Side-chain substitutions in a nanobody against a bacterial transcriptional regulator

A tryptophan lies beside a phenylalanine on one strand of the target, a transcriptional regulator from the Terrabacteria group. This aromatic patch and a neighboring helix form much of the site for the nanobody examined here. All structures and outcomes are computed predictions, judged at the interface rather than measured.

Target sequence: MEQKKLSEMSEQELRHEIQQYKEKMRKAEMNGILNEYDVYQSKVIVAESYLVDRNKIEIGKIYKLNDGSNQYFKVERLKGIFAWGFRFNSNEPEEGLPIALLQL

Starting nanobody: EVQLVESGGGLVQPGGSLTLSCAASGSSWYSHTVAWYRQAPGKKRELVAGIDNPDLPIYMDSVKGRFTISRDNAKNSVYLQMNSLRAEDTAVYYCAADSFWIPFLGTRYWGQGTLVTVSS

The two are predicted to dock like this:
Amino acid sequence: MEQKKLSEMSEQELRHEIQQYKEKMRKAEMNGILNEYDVYQSKVIVAESYLVDRNKIEIGKIYKLNDGSNQYFKVERLKGIFAWGFRFNSNEPEEGLPIALLQL
Amino acid sequence: EVQLVESGGGLVQPGGSLTLSCAASGSSWYSHTVAWYRQAPGKKRELVAGIDNPDLPIYMDSVKGRFTISRDNAKNSVYLQMNSLRAEDTAVYYCAADSFWIPFLGTRYWGQGTLVTVSS
């Protein structure tokens, strides 16, 4: 039995997958298993990135991040569901972030 | 907490090849992006190659076609195959991983680095 890749799923299939991940997050939270909660939260962010309309993301534009950091991110390039670029007010080198983290 | 250990650096002649390895410990599954960076003397640390989930690679222009990044999630390892090495590739190479993409808990982990010297 083959598992379908997220990249091959329809929008409806992706939404169903996201709901499964969120349910596992809720169960992990109820059971106090914080590392499992974090894993499924990351899976939600990645799956949600497949639902983002990449055409609304402009190269060179600065976006607020939806990660609770109050930071902004300048997009240098897009590759798949990741935006590669730089955080503002940081000396960190270029990094890749899932595009669901961009506040569009 | 994730610990990253780079290996595979060394001295190589121009045109030669090296394979760098980055092994992760702690978590059985680490971040959705893993990347190699390098820092030459007197220069800023720069991205060399990155790989996401589902294994889409990105490369800086100067290494495209010569370097290949790959991931083996069963071994919690990332590799950088470096071919057709040039003197300009001389640097300390670092791997980095983001453990999670969650508010207030996201952390980037760095290894200690492995030196690559390309010299005649």

Numbering runs sequentially along each chain, not by an antibody scheme. At the start, the binder's CDR1 and CDR2 loops meet target Phe82 and Trp84, its framework lies against target Pro93 and Glu94, and CDR3 reaches the target helix around Gln41. Every substitution is made in the binder, and each trial is compared with the incumbent, the best design so far.

Trial 1 changes arginine 108 to glycine in CDR3, where the arginine only grazes target Pro93, Glu94 and Glu95. The substitution is predicted to weaken binding and is dropped. The variant has no reliable pose, but a positive charge near two glutamates may be useful even without close contact.

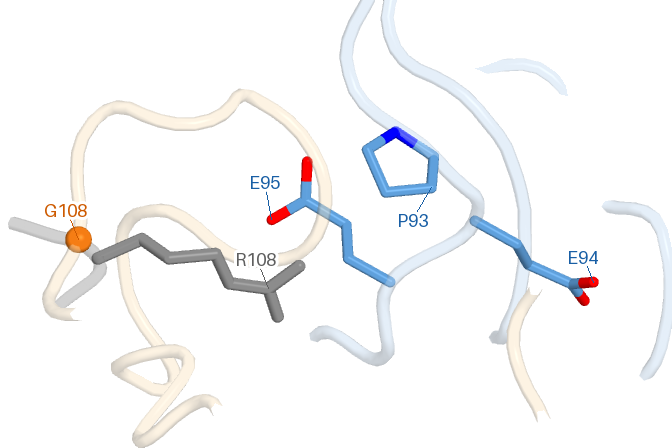
Arginine 108 to glycine, overlaid on the incumbent's pose, with the old side chain gray, the new residue orange and target Pro93, Glu94 and Glu95 blue. These views use one predicted model apiece and draw its polar contacts as dashes; the text counts only contacts that most of the models share.

Trial 2 combines isoleucine 58 to serine in CDR2 with isoleucine 102 to threonine in CDR3. Ile58 rests against target Arg77, Lys79 and Trp84, and Ile102 against target Gln41. Predicted affinity is lower, so both isoleucines stay. No dependable structure emerges. Both changes remove nonpolar surface, a plausible cost that cannot be assigned to either alone.

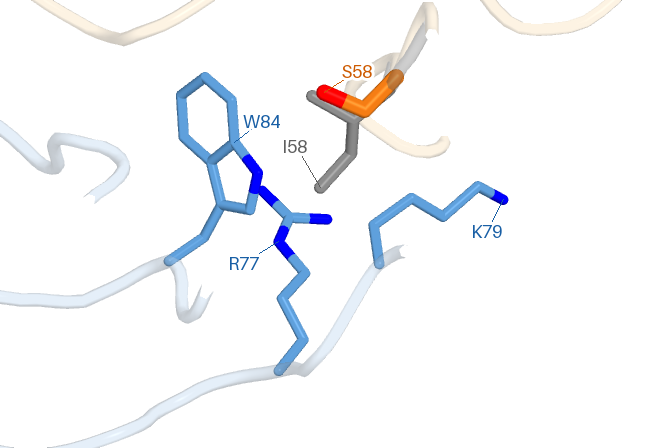
Isoleucine 58 to serine, overlaid on the incumbent's pose near target Arg77, Lys79 and Trp84.

Trial 3 changes tryptophan 101 to tyrosine and proline 103 to lysine, both in CDR3. The tryptophan lies against target Ile45, Leu97, Pro98 and Leu101, and the proline against target Asp67. The calculation favors the pair, and this variant becomes the incumbent. The pose shifts: Tyr101 meets target Asp38, while Lys103 just brushes target Gln41. Binder Tyr30 gains target Lys43, binder Thr33 hydrogen-bonds to the backbone of target Gly96, and binder Phe100 trades target Asp38 for Val46. The benefit may come from this broader reseating.

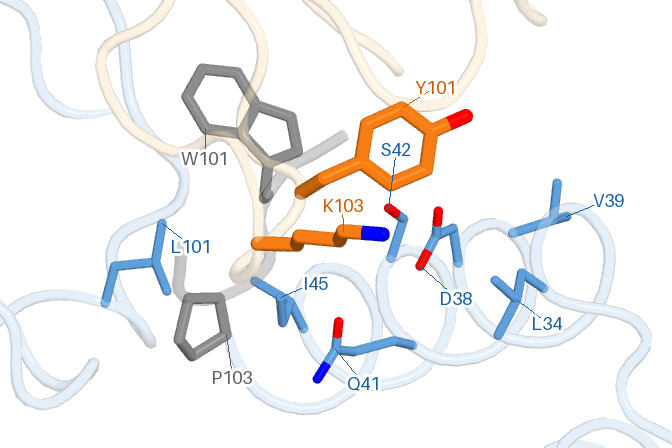
Tryptophan 101 to tyrosine and proline 103 to lysine, with target Asp38, Gln41, Ile45 and Leu101.

Trial 4 pairs aspartate 52 to leucine in CDR2 with glycine 106 to arginine in CDR3. Asp52 contacts target Phe82, and Gly106 skims target Arg87. The predicted effect is negative, and neither is kept. The variant cannot be placed with confidence, so contacts offer no explanation.

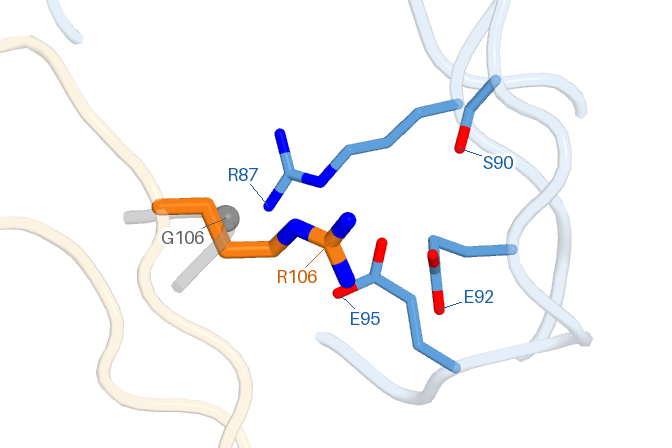
Glycine 106 to arginine, overlaid on the incumbent's pose near target Arg87, Glu92 and Glu95.

Trial 5 changes aspartate 52 to tyrosine, again beside target Phe82. Predicted affinity is about the same, and the aspartate stays. The ring adds target Val46 while retaining Phe82, but binder Tyr30 leaves target Lys43 and binder Thr33 loses its hydrogen bond. The gain and losses may cancel.

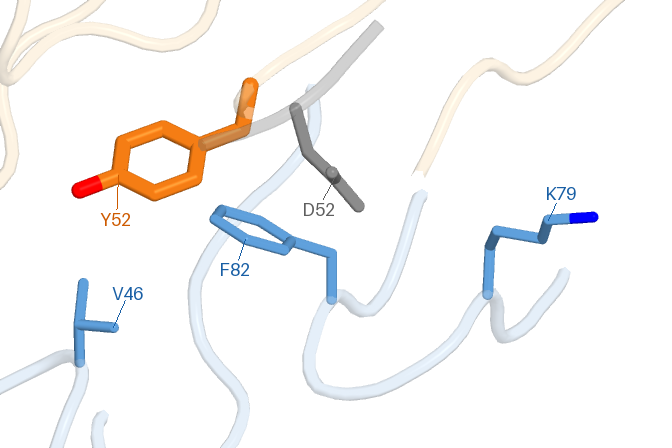
Aspartate 52 to tyrosine, with target Val46, Lys79 and Phe82.

Trial 6 changes isoleucine 58 to glutamate, where the incumbent touches target Arg77 and Trp84. The calculation strongly disfavors it, and Ile58 remains. There is no trustworthy pose. Although an acid might seem a good partner for arginine, this spot probably needs nonpolar surface against the tryptophan more than it needs a complementary charge.

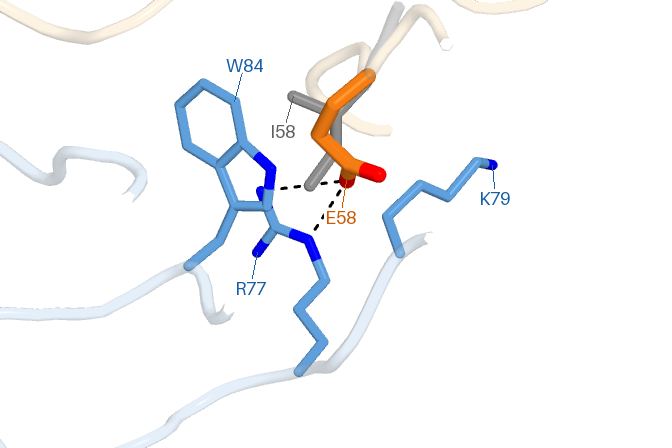
Isoleucine 58 to glutamate, with target Arg77, Lys79 and Trp84.

Trial 7 returns lysine 103 to proline, replacing a side chain that scarcely reaches target Gln41. This is predicted to strengthen binding and is carried forward. Pro103 only grazes target Asp67 and Gly68, so its ring may help by restraining the loop. The new incumbent differs from the start only by Tyr101, which identifies the tyrosine as the useful part of trial 3.

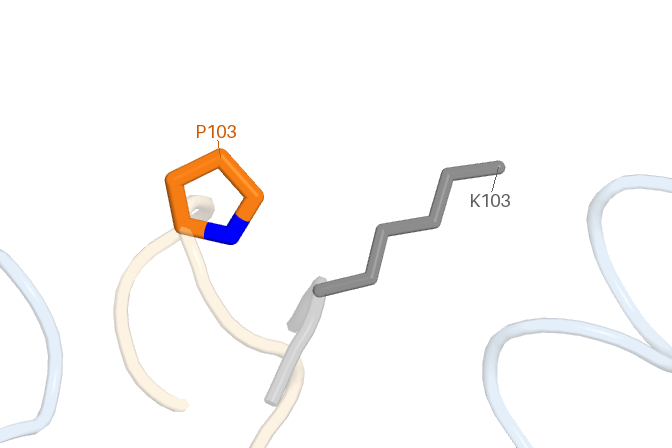
Lysine 103 to proline, with the previous binder overlaid on the new pose.

Trial 8 changes phenylalanine 100 to tyrosine. This CDR3 residue sits against target Leu97 and Pro98, with its backbone hydrogen-bonded to target Ser42. The predicted effect is neutral, so Phe100 stays. Tyrosine keeps those contacts, reaches target Leu101 and hydrogen-bonds to target Glu95. The new bond may only repay the cost of taking the hydroxyl out of water.

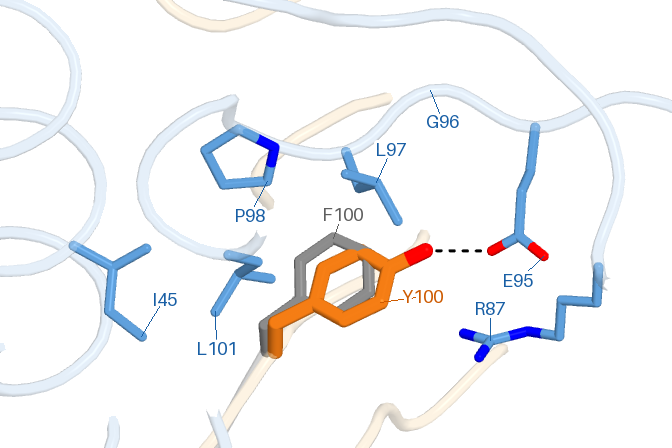
Phenylalanine 100 to tyrosine, with target Glu95, Leu97, Pro98 and Leu101.

Trial 9 combines tyrosine 30 to serine in CDR1 with phenylalanine 100 to threonine. Tyr30 lies along the target helix at Val39, Ser42, Lys43 and Val46, while Phe100 covers target Leu97 and Pro98. Predicted affinity is far lower, and the incumbent stands. No reliable pose is found. Losing two rings probably strips away considerable packing, though their shares cannot be separated.

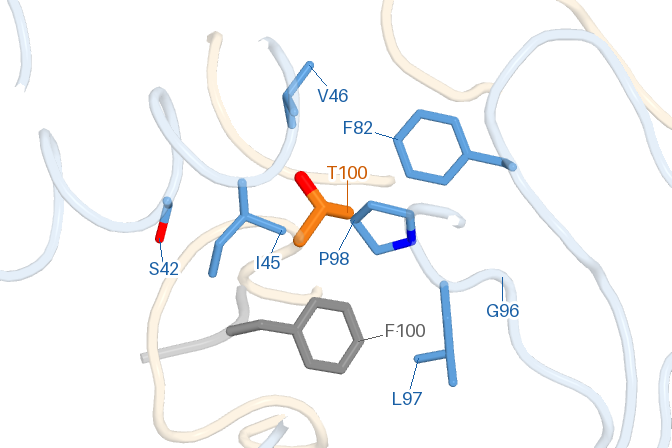
Phenylalanine 100 to threonine, overlaid on the incumbent's pose near target Ser42, Leu97 and Pro98.

Trial 10 changes threonine 33 to leucine in CDR1, facing target Phe82, Trp84 and Gly96. The predicted effect is positive, and Leu33 joins the incumbent. It touches the same residues, and its larger, nonpolar side chain likely suits the aromatic patch better. Elsewhere, binder His32 hydrogen-bonds to target Ser42, binder Pro54 meets target Ser7, and binder Arg108 forms a salt bridge with target Glu95. Binder Asp98 no longer crowds that like-charged glutamate, although binder Tyr30 loses target Ser42.

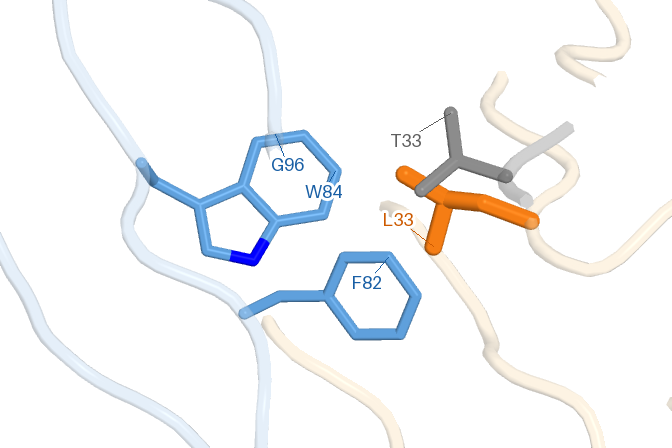
Threonine 33 to leucine, with target Phe82, Trp84 and Gly96.

Trial 11 takes leucine 33 to threonine and phenylalanine 104 to serine. Leu33 covers the aromatic patch, whereas Phe104 in CDR3 has no persistent target contact. The pair is disfavored by the calculation and discarded. Thr33 retains only target Trp84, the His32 hydrogen bond disappears, and binder Asp98 again approaches target Glu95. Undoing trial 10 could account for this, though the serine is not tested alone.

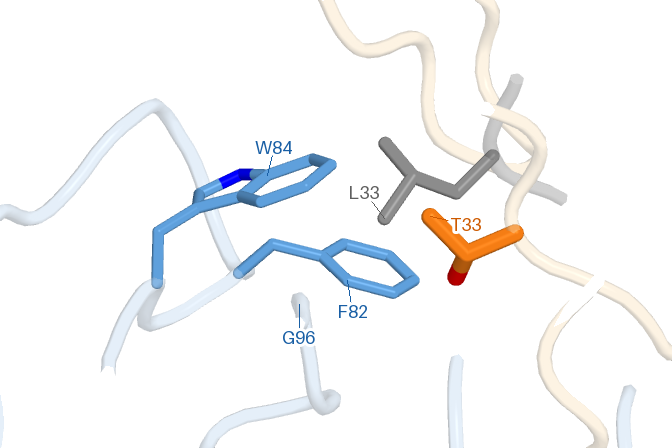
Leucine 33 to threonine, with target Phe82, Trp84 and Gly96.

Trial 12 changes leucine 33 to isoleucine on the aromatic patch, together with isoleucine 102 to leucine. Ile102 contacts target Gln41, Ile45 and Asp67, and its backbone hydrogen-bonds to that glutamine. Predicted binding is essentially unchanged, and neither is adopted. Both new side chains keep the same packing partners, although the backbone bond is absent. Similar aliphatic shapes appear acceptable, at least in combination.

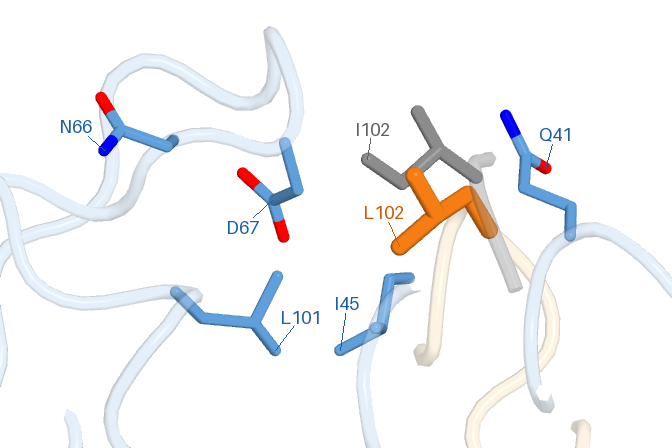
Isoleucine 102 to leucine, with target Gln41, Ile45 and Asp67.

Trial 13 tests aspartate 52 to leucine by itself, next to target Phe82. It is predicted to weaken binding greatly and is rejected. Leucine touches target Val46 and Phe82, but the pose shifts. Binder Trp110 gains target Pro93, while binder His32 loses its bond to target Ser42, and binder Leu47 and Pro54 leave target Glu94 and Ser7, respectively. Since tyrosine is tolerated in trial 5, neither lost charge nor added bulk is a sufficient explanation. A polar group here may help preserve the pose.

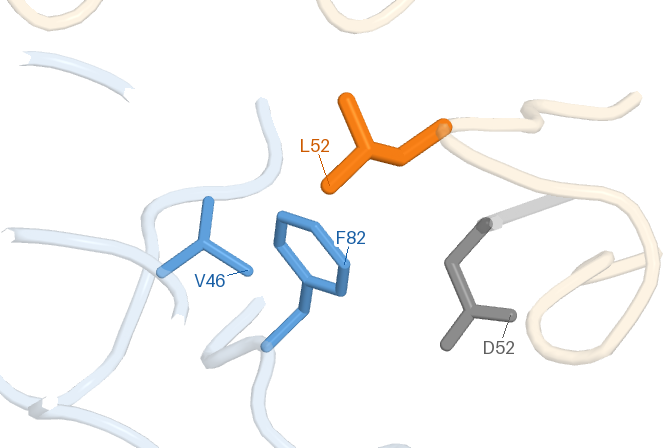
Aspartate 52 to leucine, with target Val46 and Phe82.

Trial 14 changes tyrosine 30 to tryptophan, where the tyrosine now touches target Lys43. The calculation has no clear preference, so Tyr30 remains. Tryptophan leans on target Val39 instead, and binder Tyr101 loses target Gln41. Either ring seems able to find a resting place along this helix.

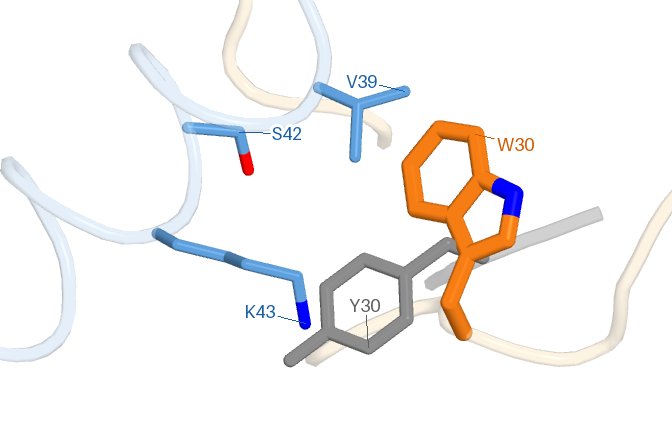
Tyrosine 30 to tryptophan, with target Val39, Ser42 and Lys43.

Trial 15 changes isoleucine 102 to tyrosine among target Gln41, Ile45 and Asp67. Predicted affinity is lower, and the substitution is set aside. Tyrosine preserves the backbone hydrogen bond but packs only against Asp67. The His32 hydrogen bond also goes, and binder Pro54 and Leu56 lose target Ser7 and Lys79, respectively. The ring probably fits the helix less well than a compact, branched chain.

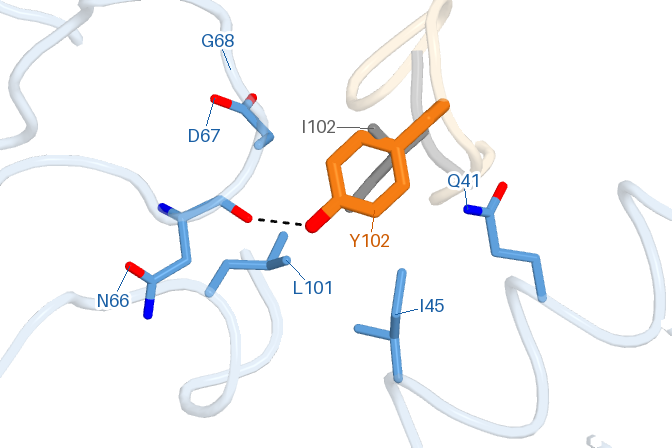
Isoleucine 102 to tyrosine, with target Gln41, Ile45 and Asp67.

Trial 16 changes isoleucine 102 to tryptophan, starting from the same contacts. The predicted effect is negative, leaving Ile102 in place. Tryptophan makes only glancing contact with target Gln41 and Asp67, without the backbone bond or the packing against target Ile45. This supports the inference that large rings fit poorly here.

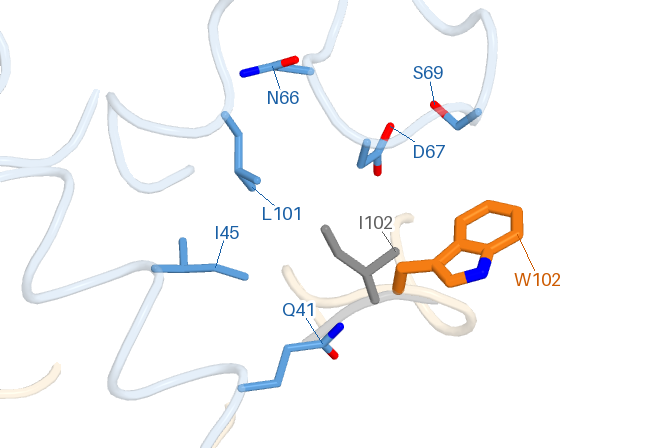
Isoleucine 102 to tryptophan, with target Gln41, Ile45 and Asp67.

Trial 17 changes arginine 108 to glycine in the current incumbent, where the arginine forms a salt bridge with target Glu95. The calculation strongly disfavors the change, and Arg108 stays. The variant's pose is uncertain, but a heavier penalty than in trial 1 is consistent with there now being a salt bridge to lose. Glycine may also loosen the loop.

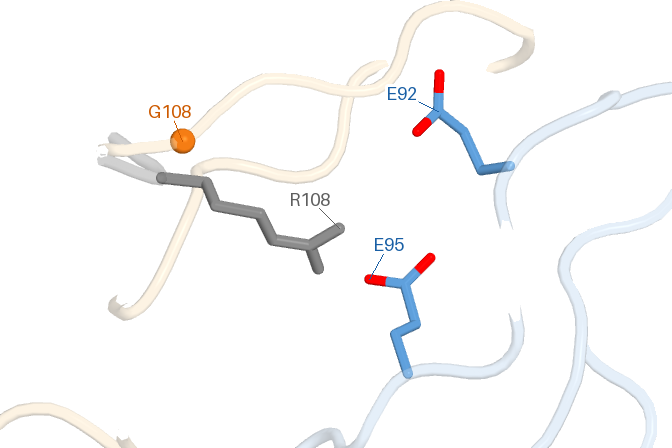
Arginine 108 to glycine, overlaid on the incumbent's pose near target Glu92 and Glu95.

Trial 18 changes phenylalanine 104 to asparagine, at a position with no consistent target partner. Predicted affinity holds roughly level, and Phe104 is retained. Asparagine finds no steady partner either. Binder Tyr101 loses target Gln41 and the Arg108 salt bridge disappears, suggesting that the arginine's value does not rest on that bridge alone.

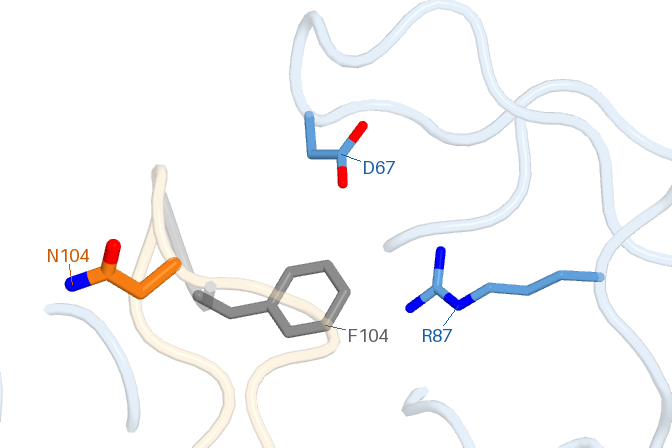
Phenylalanine 104 to asparagine, with target Asp67 and Arg87.

Trial 19 changes phenylalanine 100 to isoleucine, replacing a ring that touches target Phe82, Gly96, Leu97 and Pro98. The predicted effect is neutral, and the incumbent is kept. Isoleucine merely brushes target Asp38 and Ser42. Binder Ile102 takes over target Asp38 from binder Tyr101, and the hydrogen bonds from binder His32 and Ile102 are lost. The contacts do not explain why this costs so little.

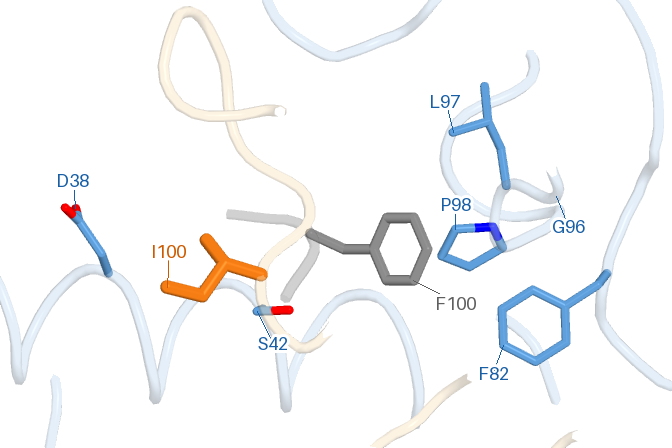
Phenylalanine 100 to isoleucine, with target Asp38, Ser42, Phe82, Leu97 and Pro98.

The best design overall comes from trial 10 and carries threonine 33 to leucine and tryptophan 101 to tyrosine. Its predicted affinity is far higher than that of the start, and its interface is modelled with moderate confidence.

Final nanobody: EVQLVESGGGLVQPGGSLTLSCAASGSSWYSHLVAWYRQAPGKKRELVAGIDNPDLPIYMDSVKGRFTISRDNAKNSVYLQMNSLRAEDTAVYYCAADSFYIPFLGTRYWGQGTLVTVSS

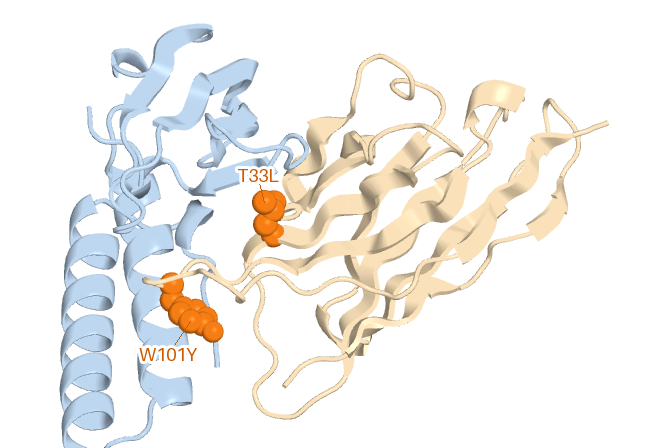
The whole final complex, with the target pale blue, the binder pale orange and the side chains that differ from the start as orange spheres.

Against this target, the predictions favor aliphatic side chains over the aromatic patch: leucine, or perhaps isoleucine, at binder position 33 against target Phe82 and Trp84, and isoleucine at 58 against target Trp84 and Lys79. Along the target helix they favor tyrosine over tryptophan at binder position 101 and a compact aliphatic residue at 102, followed by proline rather than lysine at 103. They also favor binder Arg108 near target Glu95. Binder His32 and the framework residues Tyr37 and Leu47 add contacts, but their alternatives are untested.

The calculation tolerates tryptophan at binder position 30, tyrosine at 52, tyrosine or isoleucine at 100, and asparagine at 104, with no clear gain. It argues against leucine at 52, glutamate at 58, large rings at 102, glycine at 108, and small polar residues at 30 and 100 together.